The binder covered a largely helical surface of the target, the nucleotide binding protein PINc from Cyanobacteriota. Leucine and isoleucine side chains formed a hydrophobic patch there, bordered by arginines and by a loop bearing asparagine, tyrosine and serine. All structures and binding outcomes described here were computed predictions, and none came from an experiment.

Target sequence: MRVVIDVNVWVSGLLWGGLPGQILSLARNKRITSYISAELLLELKTTLQRDKFRQRLQERNYSVDSLLAIVQAISEIVQISEIAIPALRDPADAKIMATAITAHAECLITGDQDLLILQEFQGFSILTPTQMLDNYFPS

Starting binder, 67 residues: QKKKKKRKLKKVVKHFKVYLKLFGDSEESVSDAFEYFKKQLDGDEELIEVLAKVRKAAIKEIKKKQQ

The two are predicted to dock like this:
């Protein structure tokens, strides 16, 4: 199952675990194939560098470089082009959509309401971590 | 240059430790990760030995939890 994981879902899973952490474990176990672009990896880096995460990184003894190396180790890298997506309420979301399009993803996993309202786009579903796990990996 | 290469290789050991904190829940996953990160050490026997000690400790903890 080919997926793209939103930056905030990565951050949640890496720092706090929970349902986002279960999705990262599926990628580690090759139950899903996580695709990430250099643009998303850079956004993940800058997000992890924000002051609000500094205490949690210190508590876990995590460096940002180590977390990025691990994300790359469990993901496939794709190269994207800039695309215009008129349906997007926030044009900053164009790069995650382009990543999902380029990867031929089946699912984009996000908590972003501006993406979730689309429900699907060009053959991929847009789901929360809960929805993705309930639909494809039920207990 | 030698110091810079050694610093880069020491980061590989750190990355492996963080990987195991996140995903080191079975002997297979620890051993697979060990082989992945060992390749990045470019045959540095000192750091490979450090990596092997980290692997051994992680496997011991896994076996302890399974009892």
């Amino acid at each position: 199952m080919r997926v793209v994981i939103d930056v905030n879902v990565w951050v949640s899973g890496l720092l706090w675990g929970g349902l986002p952490g279960q999705i990262l474990s599926l990628a580690r176990n090759k139950r899903i194939t996580s695709y990430i672009s250099a643009e998303l990896l850079l956004e993940l880096k800058t997000t992890l560098q924000r002051d609000k995460f500094r205490q949690r990184l210190q508590e876990r003894n995590y460096s940002v470089d180590s977390l990025l190396a691990i994300v790359q180790a469990i993901s496939e890298i794709v190269q994207i082009s800039e695309i215009a997506i008129p349906a997007l309420r926030d044009p900053a979301d164009a790069k995650i959509m382009a990543t999902a399009i380029t990867a031929h993803a089946e699912c984009l996993i996000t908590g972003d309401q501006d993406l979730l309202i689309l429900q699907e786009f060009q053959g991929f579903s847009i789901l929360t971590p809960t929805q993705m796990l309930d639909n494809y990996f039920p207990s | 240059q030698k110091k810079k290469k050694k610093r880069k290789l020491k980061k590989v050991v750190k990355h492996f430790k963080v990987y195991l904190k996140l995903f080191g829940d079975s002997e297979e996953s620890v051993s697979d990760a060990f082989e992945y990160f060992k390749k990045q050490l470019d045959g540095d026997e000192e750091l490979i030995e450090v990596l092997a000690k980290v692997r051994k400790a992680a496997i011991k903890e896994i076996k302890k939890k399974q009892q």

At the outset, the binder's first helix made most of the contacts. Its V18, Y19, L22 and F23 gathered around the target's I70, while H15 and K21 supplied hydrogen bonds. The binder's loop residue D25 paired with the target's R28, and Y36, on the second helix, rested against the target's A73. Each mutant carried one swap in the binder and was compared with the best design so far.

The swap K14S, in the first helix, left predicted binding essentially unchanged. The lysine had only grazed the target's S63 and S66, and the shorter serine grazed S66, so there was apparently little to lose. The starting design was retained.

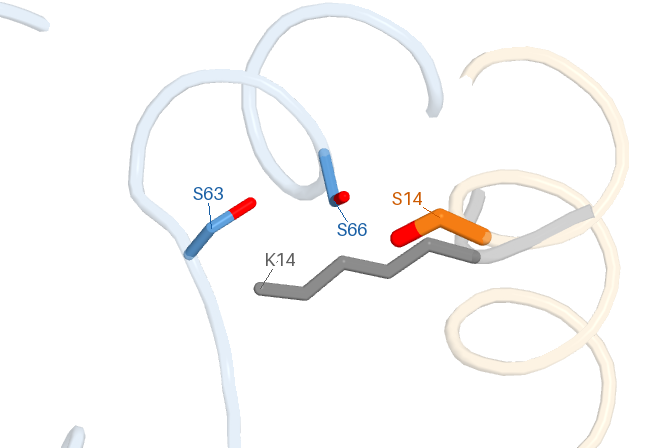
K14S beside the target's S63 and S66, with the old side chain in gray, the new one in orange and the target's residues in blue. Only one of the repeated predictions is pictured each time, with dashes for its possible hydrogen bonds; the description keeps to bonds found in a majority of the models.

K14R made no appreciable difference to computed binding. Arginine preserved the positive charge and, like lysine, merely brushed the target's S63 and S66. It was not adopted.

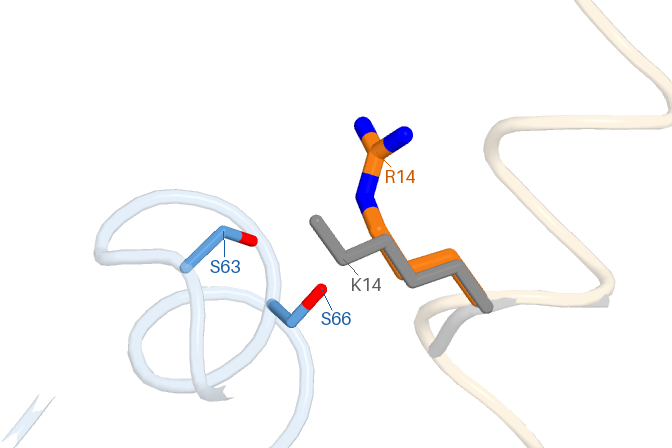
K14R with the target's S63 and S66.

With K11F, a turn earlier in the helix, computed binding went down. The lysine had made only marginal contact with the target's D65, yet the mutant could not be placed reliably on the target. Lost attraction to that aspartate may have contributed, but so faint a contact did not settle the cause.

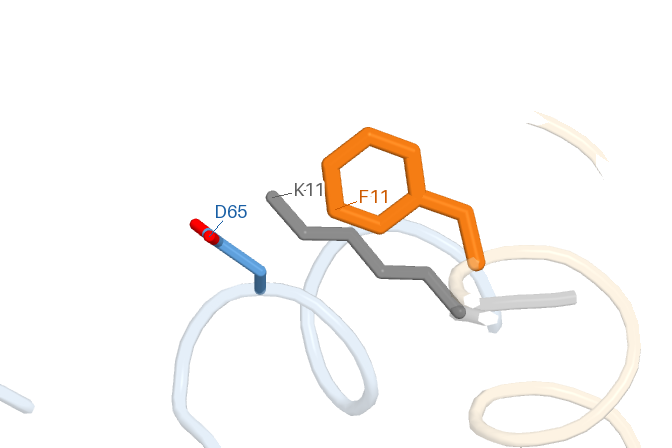
K11F and the target's D65.

The predicted effect of D25R was negative. The binder's loop aspartate had formed a salt bridge with the target's R28, and the mutant had no dependable binding mode. Replacing an acid with arginine probably turned an attraction into a repulsion.

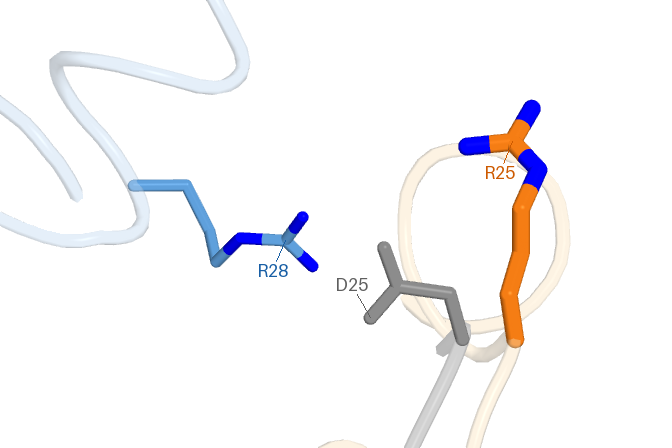
D25R near the target's R28.

The V18K mutant was predicted to bind far worse. Valine had nestled against the target's Y62, S66 and I70, whereas with lysine the binder's placement became uncertain. A long, charged side chain was probably difficult to accommodate in this close-fitting site.

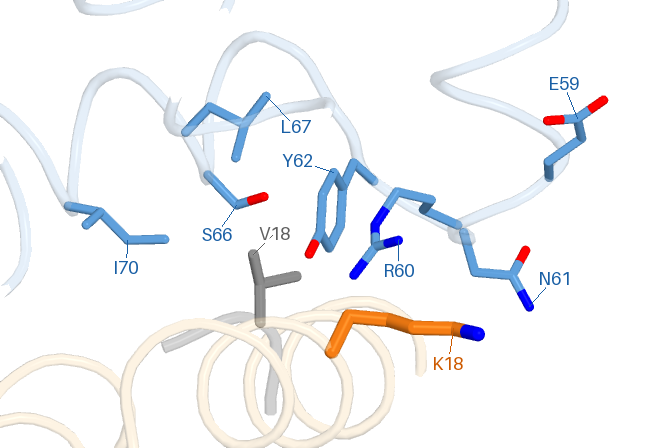
V18K among target residues including Y62, S66 and I70.

Y19I sent computed binding sharply down. The tyrosine ring had lain against the target's I70, and isoleucine yielded no trustworthy complex. Hydrophobicity alone evidently did not suffice, perhaps because a shorter, branched side chain could not reproduce the ring's shape and reach.

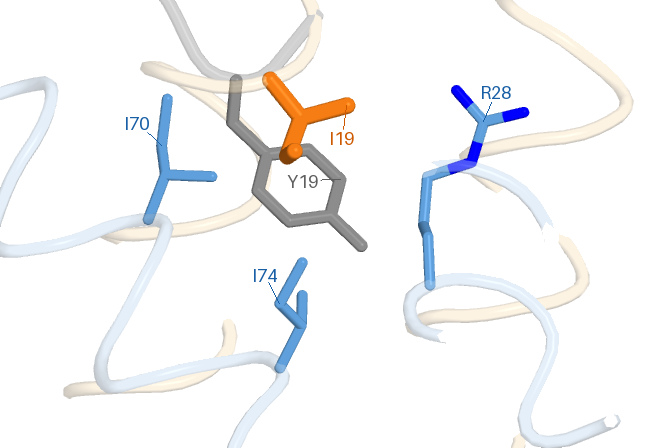
Y19I with the target's R28, I70 and I74.

For Y19H the predicted effect was negative. Histidine kept the contact with the target's I70 and added a hydrogen bond to R28, so the contacts alone did not explain the decline. Taken with the isoleucine result, it suggested that a smaller ring recovered only part of what tyrosine provided. The starting design remained the best so far.

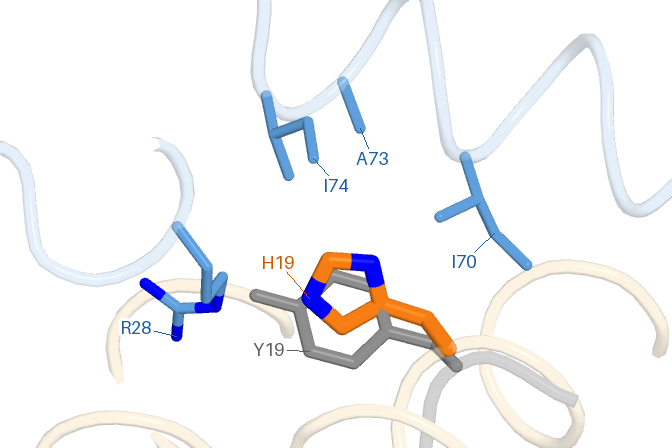
Y19H alongside the target's R28, I70, A73 and I74.

The V18N mutant was predicted to bind better. Asparagine gave up valine's contact with the target's I70, but stayed against Y62 and S66 and formed hydrogen bonds to the backbone of N61 and S63. Unlike lysine, a compact, neutral amide seemed able both to fit the site and to satisfy the loop's backbone.

The neighbours also adjusted. The binder's K14 gained a hydrogen bond to the target's N61, H15 gained a backbone hydrogen bond with S66, and K21 settled against R60, although L22 lost contact with Y62. This mutant became the best design so far.

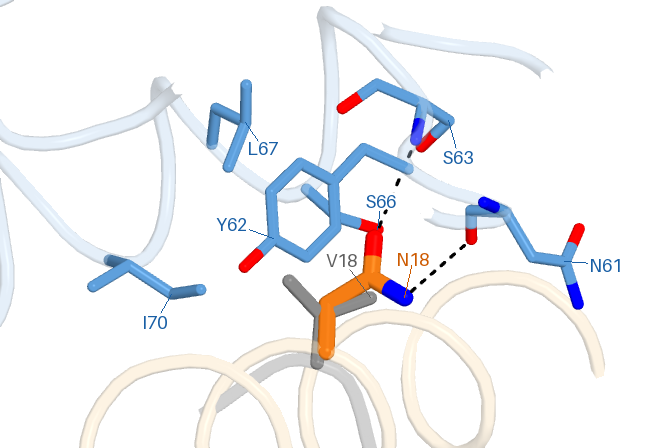
V18N with target residues including N61, Y62, S63, S66 and I70.

On this background, K14Q lowered computed binding. The lysine now hydrogen-bonded to the target's N61 and leaned on S63, whereas glutamine only skimmed N61, S63 and S66. The backbone hydrogen bonds involving the binder's H15 and N18 disappeared too, suggesting that the swap had loosened the surrounding polar network. Lysine was kept.

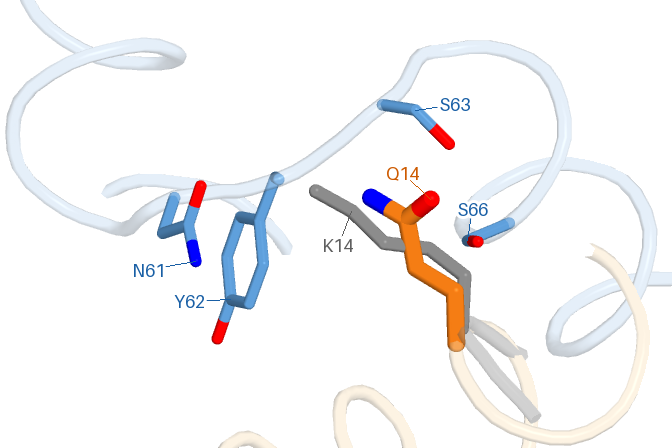
K14Q beside the target's N61, Y62, S63 and S66.

S29Y, in the second helix, had a strongly negative predicted effect. The binder's serine had made a hydrogen bond to the target's R28, and with tyrosine no convincing arrangement emerged. The bulky ring may have crowded the space around that arginine.

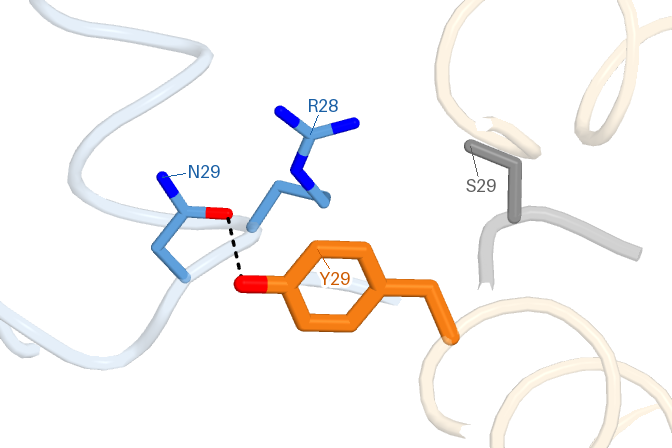
The binder's S29Y swap near the target's R28 and N29.

Computed binding fell steeply with L22D. The leucine, in the first helix, had packed against the target's L14 and I70, and the aspartate mutant could not be positioned with confidence. A carboxylate facing these hydrocarbon side chains would probably have lost its water without finding a partner in return.

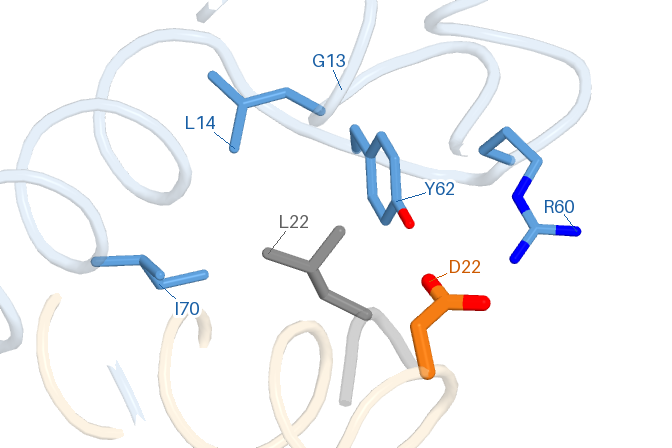
L22D, laid onto the earlier design's pose, with target residues including L14, Y62 and I70.

The K14I mutant was predicted to bind much worse, and its placement was unreliable. Isoleucine could not supply lysine's hydrogen bond to the target's N61, and it put a branched, nonpolar group beside a polar loop. That mismatch might explain why it fared worse than glutamine had.

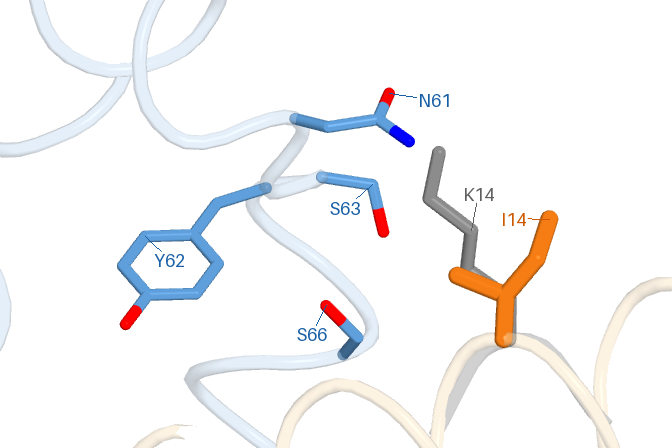
K14I next to the target's N61, Y62, S63 and S66.

Y36K caused a large drop in computed binding. Tyrosine had covered the target's A73, while the lysine mutant had no well-supported position on the target. A flexible, charged chain was probably a poor substitute for a flat ring, particularly on a surface already bearing the positive R28 and K30. The V18N design still stood as the best so far.

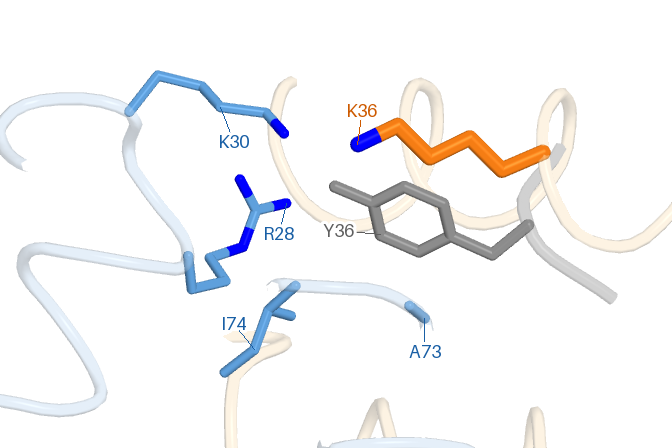
Y36K with the target's R28, K30, A73 and I74.

With K21D, in the first helix, computed binding went up. Lysine had hydrogen-bonded to the backbone of the target's R60 and lain against R60 and Y62. Aspartate instead formed a salt bridge with R60 and a hydrogen bond to Y62, while still resting on that ring. Replacing like charges with a complementary pair was the likely benefit.

The binder's L22 also regained contact with the target's Y62, although S29 lost its hydrogen bond to R28 and F37 withdrew from A69 and I70. The swap was carried forward, making V18N/K21D the best design so far.

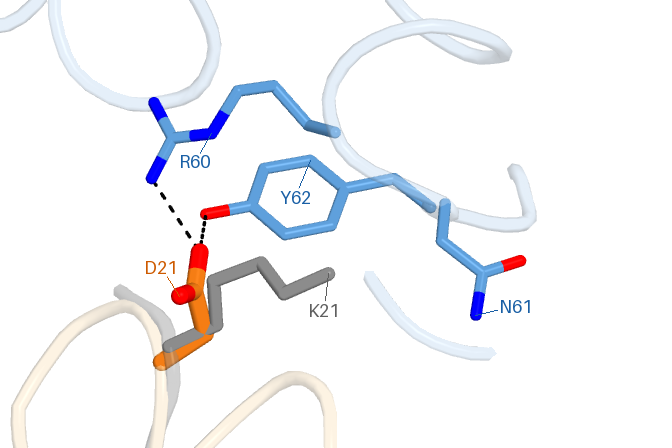
K21D with the target's R60, N61 and Y62.

K14Q, made this time on V18N/K21D, left predicted binding about where it was. Lysine's hydrogen bonds to the target's N61, including its backbone, gave way to glancing contacts with N61, Y62, S63 and S66. The neighbouring bonds survived, however, perhaps because the binder's D21 now helped to hold the loop. The cost of a swap thus appeared to depend on its background. Lysine stayed in place.

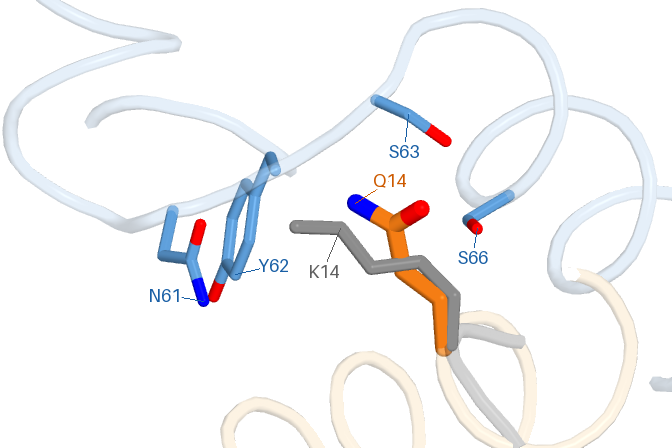
K14Q in the V18N/K21D design, with the target's N61, Y62, S63 and S66.

The predicted effect of S29A was positive. By this stage the binder's serine scarcely reached the target's R28, whereas alanine packed against it, and the binder's Y19 gained contact with I74. Alanine also generally favours helices. Considered with the tyrosine mutant, this suggested room for only a small side chain. V18N/K21D/S29A became the best design so far.

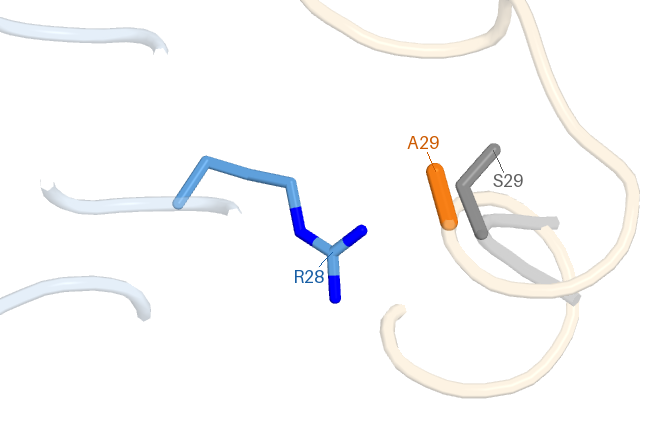
S29A and the target's R28.

The H15V mutant was predicted to bind worse. Histidine had lain against the target's D65, S66 and A69, hydrogen-bonding to S66 through both side chain and backbone. Valine touched S66, A69 and I70 but made none of those bonds. The binder's N18 also lost its bond to the target's S63 backbone, while Y19 parted from I74 and F23 from I70. Histidine seemed to help seat the whole helix, and it was retained.

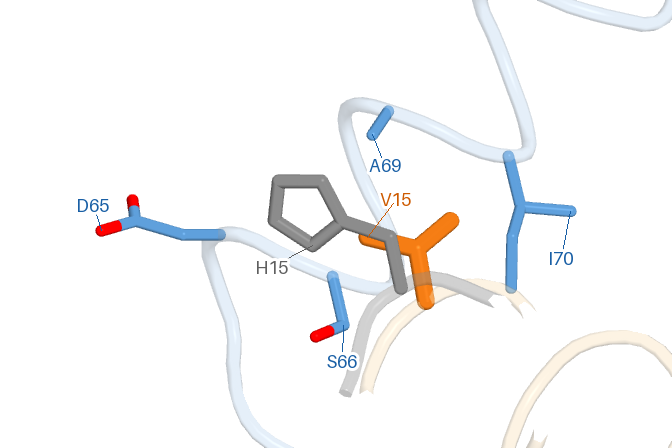
H15V with the target's D65, S66, A69 and I70.

Computed binding went down with Y36W. Tryptophan preserved tyrosine's contact with the target's A73 and extended to Q72, and the binder's N18 gained a hydrogen bond to S66. These added contacts did not account for the decline, and the swap was set aside.

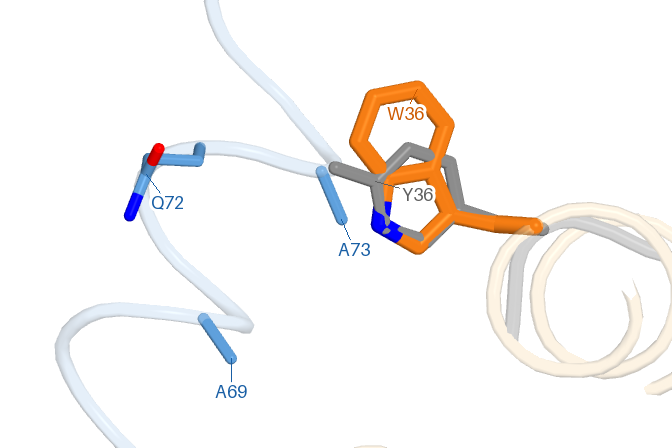
Y36W beside the target's A69, Q72 and A73.

A33G, in the second helix, raised computed binding. Neither alanine nor glycine made a persistent contact with the target, so the effect was probably indirect. The binder's Y19 exchanged its contact with the target's I74 for one with R28, D32 came to rest against R28, and F37 returned to A69. Although glycine usually destabilises helices, removing a methyl group may have let these neighbours settle differently. The swap was kept.

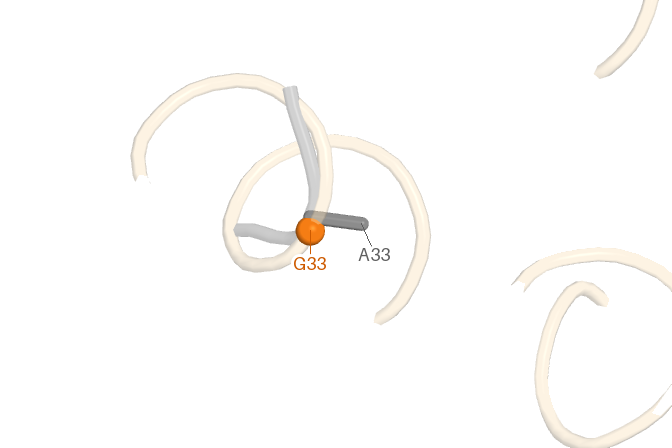
A33G, with no target residue close enough to be drawn.

The best design overall was V18N/K21D/S29A/A33G. It was predicted to bind far better than the starting design, and its interface was modelled with confidence.

Final binder sequence: QKKKKKRKLKKVVKHFKNYLDLFGDSEEAVSDGFEYFKKQLDGDEELIEVLAKVRKAAIKEIKKKQQ

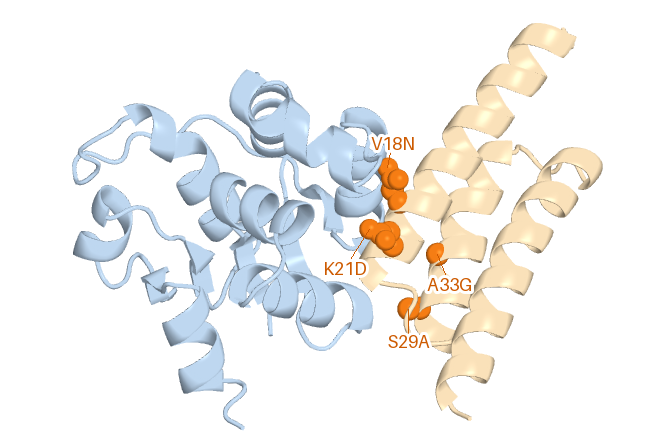
The whole final complex, with the target in pale blue, the binder in pale orange and the side chains that differ from the start as orange spheres.

The predictions favoured a hydrophobic centre with a closely matched polar rim. At the centre, the binder's Y19, L22, F23 and F37 surrounded the target's I70, with L22 also reaching L14 and F23 reaching L24 and I74. Leucine was preferred to aspartate at position 22, and tyrosine to the alternatives tried at 19 and at 36, over the target's A73. F23 and F37 were never varied.

Along the target's R60 to S66 stretch, the predictions favoured an acid at binder position 21, a compact amide at 18 to meet the loop backbone, and histidine at 15 to bond with S66. Lysine was never bettered at 14, although its importance depended on the background, and it outperformed phenylalanine at 11. Around the target's R28, the preference was for aspartate over arginine at binder position 25, alanine at 29 and, indirectly, glycine at 33. In the final model it was the binder's D32 that formed salt bridges there, with R28 and K30.

The predictions disfavoured charges at binder positions 18, 22 and 36, a positive side chain facing either target arginine, bulk at 29, and branched hydrophobic residues in place of the hydrogen-bonding ones at 14 and 15.